Client: What is the starting design, and how does it sit? The target is a sequence from PIAS1, an E3 SUMO-protein ligase, from the obscura subgroup of fruit flies.

Target: MTNQGGVTFGFISDQHPIINDMVNSIKKMVAAHSVQKCFLVNNTFAARPDVPNIMVSLNCPVNERKIKVPCRGLACTHFLCFDAAAYLVKSLCENRWTCPLCHKWTPFHELCIDGYFLHVLQSGLLEQLDFEIKVHRNGAWSVPGREYQSISYISA

Starting design, a 67-residue minibinder: MSEEKRKILERHKKNIRRSLEHMLERNGGKVDEWFTLFLKAQAEVLKEKMDEEDAEEGVKEMLKEVE

The predicted pose of the binder on its target:
Amino acid sequence: MTNQGGVTFGFISDQHPIINDMVNSIKKMVAAHSVQKCFLVNNTFAARPDVPNIMVSLNCPVNERKIKVPCRGLACTHFLCFDAAAYLVKSLCENRWTCPLCHKWTPFHELCIDGYFLHVLQSGLLEQLDFEIKVHRNGAWSVPGREYQSISYISA
Amino acid sequence: MSEEKRKILERHKKNIRRSLEHMLERNGGKVDEWFTLFLKAQAEVLKEKMDEEDAEEGVKEMLKEVE
Repeated sequence: MTNQGGVTFGFISDQHPIINDMVNSIKKMVAAHSVQKCFLVNNTFAARPDVPNIMVSLNCPVNERKIKVPCRGLACTHFLCFDAAAYLVKSLCENRWTCPLCHKWTPFHELCIDGYFLHVLQSGLLEQLDFEIKVHRNGAWSVPGREYQSISYISA
Repeated sequence: MSEEKRKILERHKKNIRRSLEHMLERNGGKVDEWFTLFLKAQAEVLKEKMDEEDAEEGVKEMLKEVE
């Protein structure tokens, strides 16, 4: 069973046209309000002064599959993301709009694209079975087991 | 409309009201195109939870929340 085969959470498929329209709206509507990931990296490591890096899952906590459209709420302070379509389907079917990571109320109009995760997912450096990355204090990221490869720096 | 369908509809109306009030508060009293999509999505959910006649009535009730 693949996550691209129209897996239904509840009774609305993540391939339903309305879900696609909502995802496209998030991509367009929140572009002007994109969260700068450097701020989130700094806050994450300030809370953990004794670690050199953190392991970050690329899988959505809602459907446990690799994120396609990395999404978060504007009020979220965590580094992790969820998949936009997965969140929309779950939230609509359950009539509950709460972030699966921090449990804050996260309505449709508060959703935005996470630019850092988008950069990682679009880097061309991930293989199909890469489900985690290391995020370092300077904001760079690497794939575990391939740290000797070039690490892309992200500044913003 | 059955009691169970009524409960479903009332939850949808609450979601619409809460989201509208929050957006109006933050967006200077303005509503934009995301709200239309949100309403359409709520209507699609109702159509999956009840028959066409009840869903049509429910959509009319949801629209009154934004008046």

Consultant: All the structures and changes in binding described here are predictions, not measurements. The binder meets the target with two helices. On the first, H12 and N15 hydrogen-bond to target N95, R18 and H22 lie against target W105, H22 and M23 touch target H109, and R26 forms a salt bridge with target E110. On the second, W34, L37 and F38 gather around target F108, A41 and V45 meet target L92, E44 rests on target H16 and I18, and E48 and K49 reach target F11.

Client: With that as the incumbent, what does M23->H do?

Consultant: It scores below the incumbent. M23 rests against target H109, whereas histidine finds no steady partner, and binder H12 also loses its packing on target N95. A flexible, nonpolar chain probably fits beside H109 more easily than a polar ring.

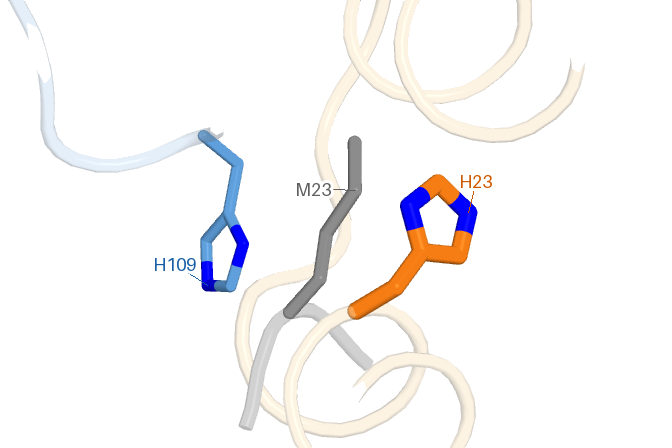
Close-up of M23->H and target H109, with the old side chain in gray, the new one in orange and target residues in blue. These views use one predicted model apiece and draw its polar contacts as dashes; the text follows the consensus of the predictions, so the two can differ.

Client: How about Q42->I/E44->V?

Consultant: The calculation disfavors the pair. Position 42 only grazes the target either way, while V44 keeps target H16 and trades I18 for I12. Despite some new packing elsewhere, the first helix gives up contacts with target N95 and W105. Those losses may explain the result, but neither substitution can be singled out.

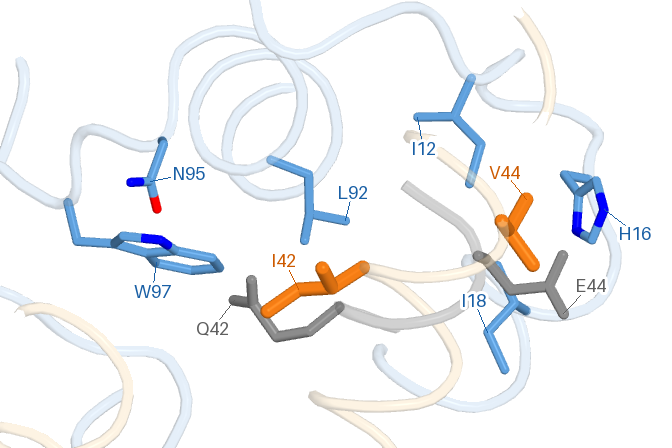
Close-up of Q42->I/E44->V with target I12, H16, I18, L92, N95 and W97.

Client: And V45->S/K49->L?

Consultant: That is predicted to be harmful. Serine replaces valine's packing on target I12 and L92 with a hydrogen bond to the L92 backbone. L49 leaves target F11 and only brushes G10. The new bond apparently does not make up for the packing lost at the two positions.

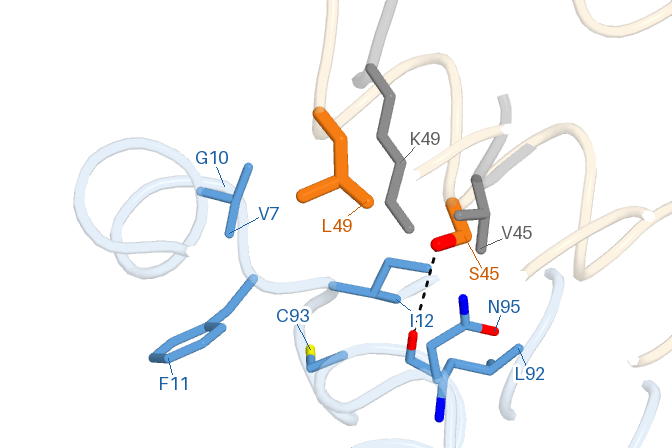
Close-up of V45->S/K49->L with target residues including G10, F11, I12 and L92.

Client: What happens with N15->Q?

Consultant: It scores above the incumbent and takes its place. Asparagine hydrogen-bonds to target N95; glutamine, one methylene longer, lies against target W97 and hydrogen-bonds to W105. Target N95 still has a partner, through a new backbone hydrogen bond with binder R11. The extra reach seems to let the same amide group engage both tryptophans.

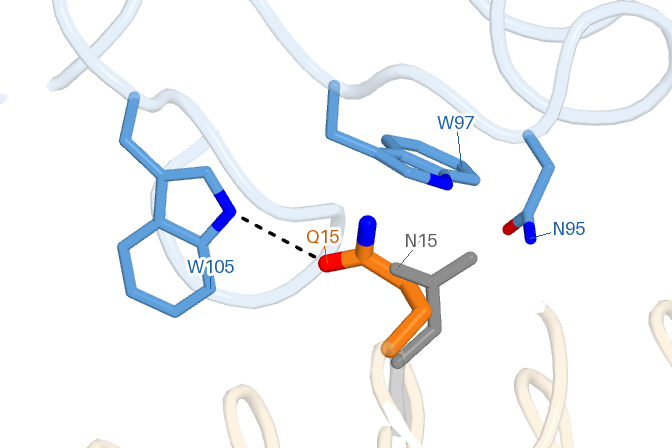
Close-up of N15->Q with target N95, W97 and W105.

Client: With Q15 carried forward, what about F38->Y?

Consultant: This substitution is disfavored by the calculation. Tyrosine sits against target W97 and F108 just as phenylalanine does, so the contacts do not explain the drop. Possibly the added hydroxyl is costly in these nonpolar surroundings.

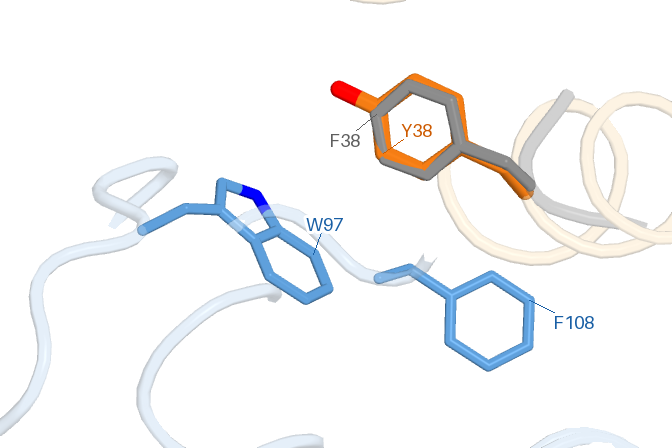
Close-up of F38->Y with target W97 and F108.

Client: How does R18->I/K49->M fare?

Consultant: It scores far below the incumbent. Isoleucine loses the hold that R18 has on target W105. M49 moves from target F11 to F9 and cannot make the hydrogen bond that lysine gives to the backbone of target C93. Binder Q15 also slips off target W97, and H22 loses its bond to target H109. Both ends of the interface change, so the cost cannot be assigned to one.

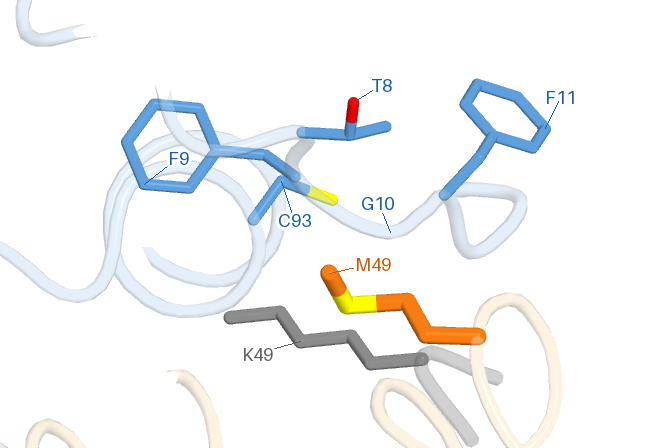
Close-up of K49->M with target T8, F9, G10, F11 and C93.

Client: What of R26->H/E44->A?

Consultant: The prediction is that it is very harmful. Histidine, shorter and mostly uncharged, loses the salt bridge to target E110, and alanine hardly reaches target H16 and I18, where E44 rests. A new salt bridge between binder E33 and target K28 evidently does not compensate.

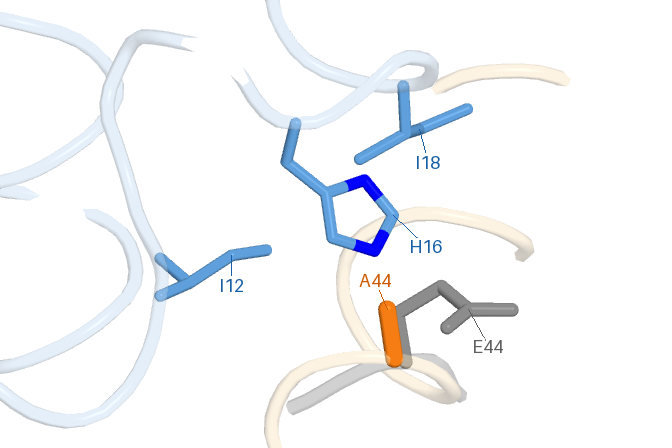
Close-up of E44->A with target I12, H16 and I18.

Client: And R18->V/H22->T?

Consultant: The calculation strongly disfavors it. V18 scarcely meets target W105. T22 touches target H109, but without histidine's hydrogen bond or its packing on W105 and E110. Uncovering the tryptophan from both positions is a plausible cause, and these beta-branched residues also tend to be less comfortable in a helix.

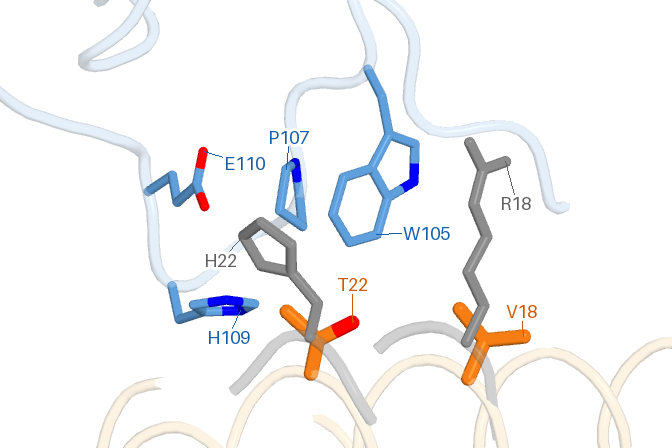
Close-up of R18->V/H22->T with target W105, P107, H109 and E110.

Client: What does H12->F/W34->D do?

Consultant: It is predicted to be harmless, scoring about level with the incumbent, which stays. F12 only skims target N95, where histidine packs. In the incumbent, W34 spreads over target S25, I26, M29, F108 and H109; aspartate keeps F108 and hydrogen-bonds to S25. Unless the substitutions offset each other, that broad tryptophan contact is worth less than it looks.

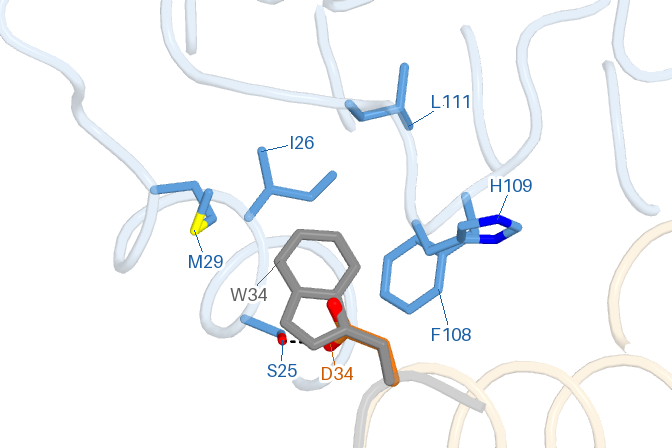
Close-up of W34->D with target S25, I26, M29, F108, H109 and L111.

Client: What about R18->Y on its own?

Consultant: Tyrosine scores below the incumbent's arginine. It still lies on target W105, although binder H22 loses target E110 and binder E48 moves from target F11 to G10. Merely touching W105 seems insufficient. Arginine's long, positively charged side chain may suit the electron-rich indole better.

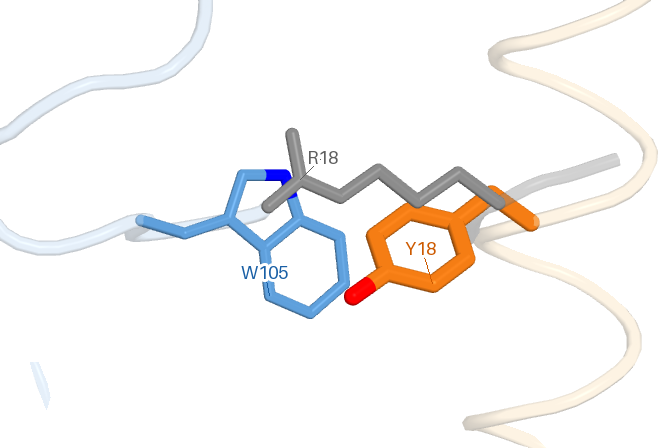
Close-up of R18->Y with target W105.

Client: How does F38->N come out?

Consultant: It is predicted to be very harmful. The small, polar asparagine makes only glancing contact with target W97 and F108, where phenylalanine nestles. The binder shifts, taking Q15 off target W97 and R18 off target W105. This suggests that the ring helps seat the whole binder.

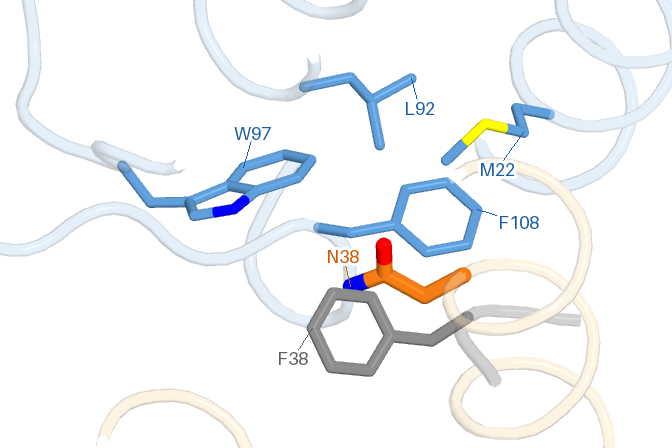
Close-up of F38->N with target M22, L92, W97 and F108.

Client: And H22->R?

Consultant: The calculation disfavors it. Arginine keeps target W105 but loses the hydrogen bond to H109 and the packing on E110. The binder moves, with Q15 leaving target W97 and R18 leaving target W105. The longer side chain is probably poorly placed to bond to H109.

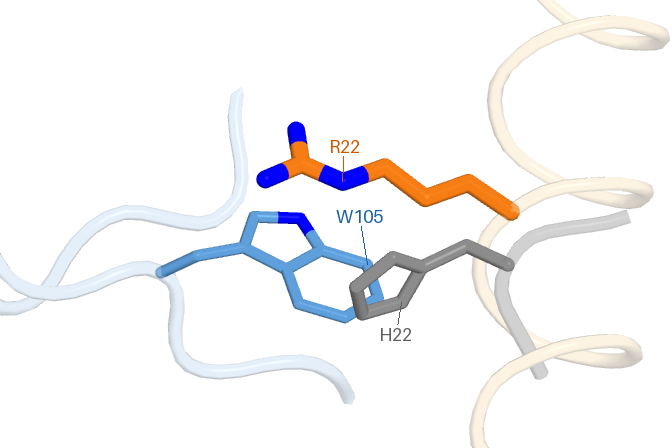
Close-up of H22->R with target W105, the old binder laid onto the new pose.

Client: What happens with S19->R?

Consultant: It scores far below the incumbent. Serine lightly touches target W105, P107 and H109. Arginine packs on target W97 and W105, but the binder is displaced, and Q15 and R18 lose those same rings. The likely reading is that a large residue here crowds out its neighbors.

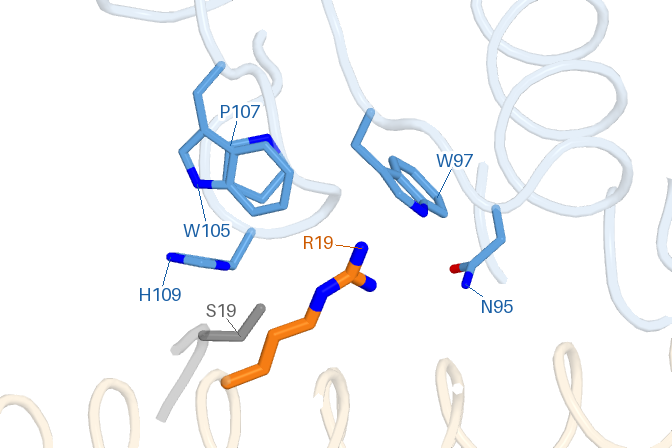
Close-up of S19->R with target N95, W97, W105, P107 and H109.

Client: How about A41->M/E48->V?

Consultant: That pair is strongly disfavored by the calculation. Methionine keeps alanine's contacts with target M22 and L92 and adds I12, I18 and I19, while V48 nearly loses target F11. Binder Q15 comes off target W97, and K49 loses its bond to target C93. Methionine may be wedging the helix outward, though the shorter residue at 48 could also be responsible.

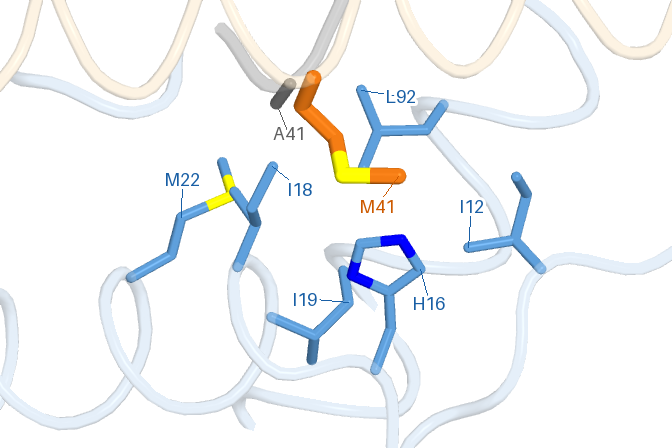
Close-up of A41->M with target I12, H16, I18, I19, M22 and L92.

Client: What does F38->V give?

Consultant: A design that scores below the incumbent. Valine holds target F108 but no longer packs on W97. Binder R11 gains a hydrogen bond to the backbone of target E94, yet comes close to the like charge of target R96. Considering tyrosine and asparagine too, this site appears to want a side chain both large and wholly nonpolar.

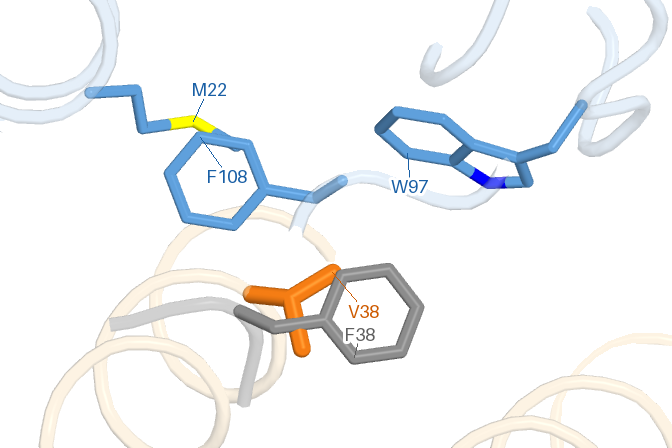
Close-up of F38->V with target M22, W97 and F108.

Client: And R26->M/A41->Y?

Consultant: It is predicted to be very harmful. The binder gets no reliable placement, so new contacts cannot be read. Methionine lacks the charge for a salt bridge with target E110, and tyrosine may be too bulky for alanine's spot against target M22 and L92. Either could contribute.

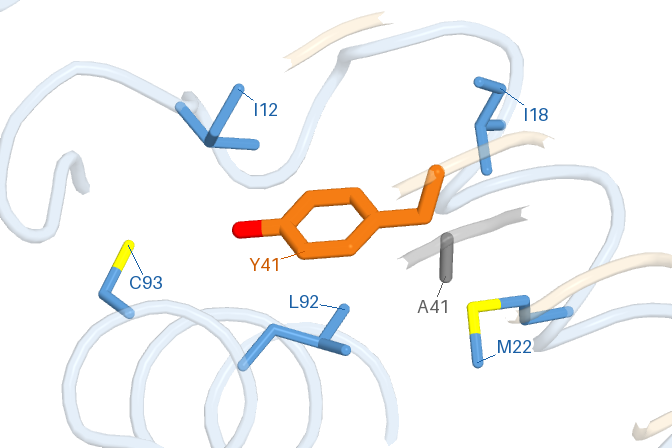
Close-up of A41->Y with target I12, I18, M22, L92 and C93.

Client: What about R26->H/E48->F?

Consultant: The calculation disfavors the combination. F48 keeps target F11 and adds I12, but H26 again has no lasting contact, and binder E33 again pairs with target K28. Losing the salt bridge to target E110 may outweigh the added packing, although phenylalanine's own effect is not isolated.

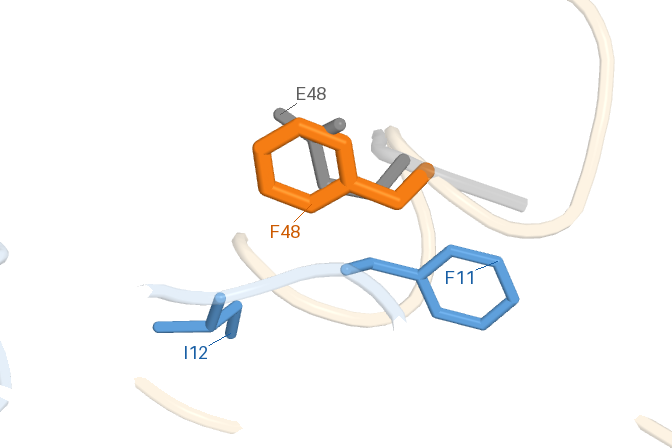
Close-up of E48->F with target F11 and I12.

Client: How does V45->D/E48->M fare?

Consultant: It is predicted to be helpful, and becomes the incumbent. D45 touches target I12 and L92, as valine does. M48 keeps target F11, adds packing on G10, and forms a backbone-to-backbone hydrogen bond with that glycine. Binder H12 also hydrogen-bonds to target N95, with R11 packing there. Methionine's flexible, nonpolar chain plausibly suits this loop, but the credit belongs to the pair, and the contacts show no advantage for aspartate.

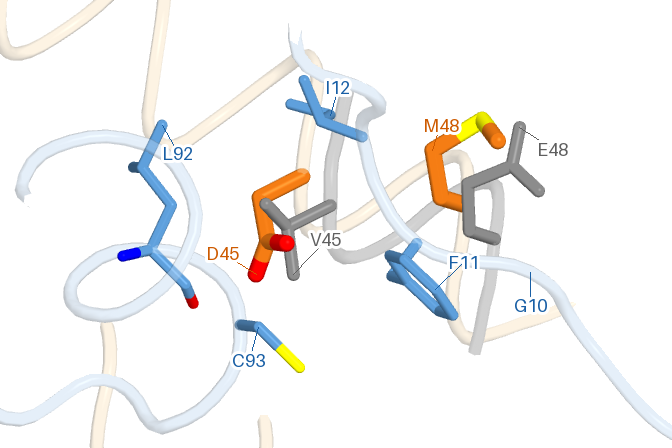
Close-up of V45->D/E48->M with target G10, F11, I12, L92 and C93.

Client: Building on that, what does H22->S/W34->R do?

Consultant: The calculation favors it, making it the new incumbent. Serine lets go of target E110 but keeps the packing on W105 and the hydrogen bond to H109, the bond that threonine and arginine lack at this position. R34 gives up tryptophan's contacts with target S25 and I26, stays on F108 and H109, and adds a hydrogen bond to the H109 backbone. Bonding to H109 from both helices may account for the gain, though neither substitution is tested alone.

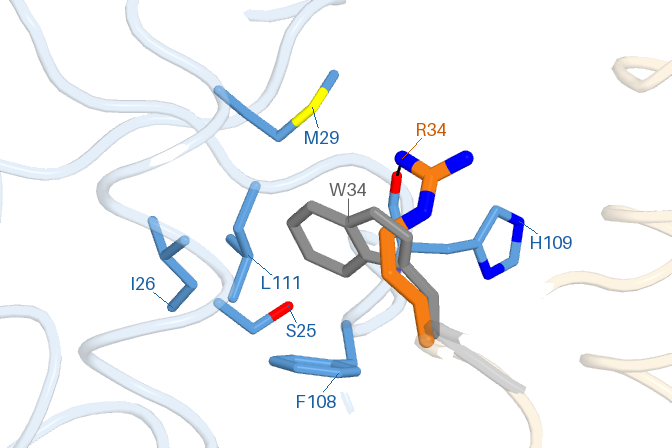
Close-up of W34->R with target S25, I26, M29, F108, H109 and L111.

Client: Which design is best overall?

Consultant: The one carrying N15->Q/H22->S/W34->R/V45->D/E48->M. It scores far above the starting design, and its interface is predicted with confidence.

Final sequence: MSEEKRKILERHKKQIRRSLESMLERNGGKVDERFTLFLKAQAEDLKMKMDEEDAEEGVKEMLKEVE

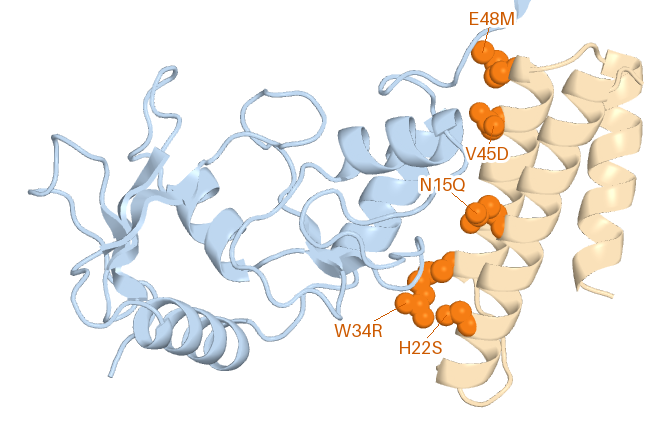
The whole final complex, with the target in pale blue, the binder in pale orange and the side chains that differ from the start as orange spheres.

Client: So what does this target want from a binder?

Consultant: The predictions favor a binder that covers the target's W97, W105 and F108 and places polar partners around them. The clearest preferences come from single substitutions: phenylalanine at binder position 38 against target W97 and F108, glutamine at 15 reaching target W97, arginine at 18 along target W105, and methionine at 23 beside target H109.

With less certainty, since the evidence is mostly from pairs, they favor a hydrogen bond from binder 22 to target H109, as serine or histidine makes, and arginine at 34 bonding to that residue's backbone. They also favor arginine at 26 opposite target E110, glutamate at 44 against target H16, methionine at 48 on target G10 and F11, and lysine at 49 reaching the backbone of target C93. Aspartate at 45 accompanies M48, but has no steady contact in the final model.

What they disfavor is a smaller or more polar residue at binder 38, arginine at 19 or 22, and pairs that enlarge A41 or remove the charge at 26. Positions 19 and 41 look best kept small: larger side chains there can touch more of the target, yet the modelled binding suffers as neighboring contacts are lost.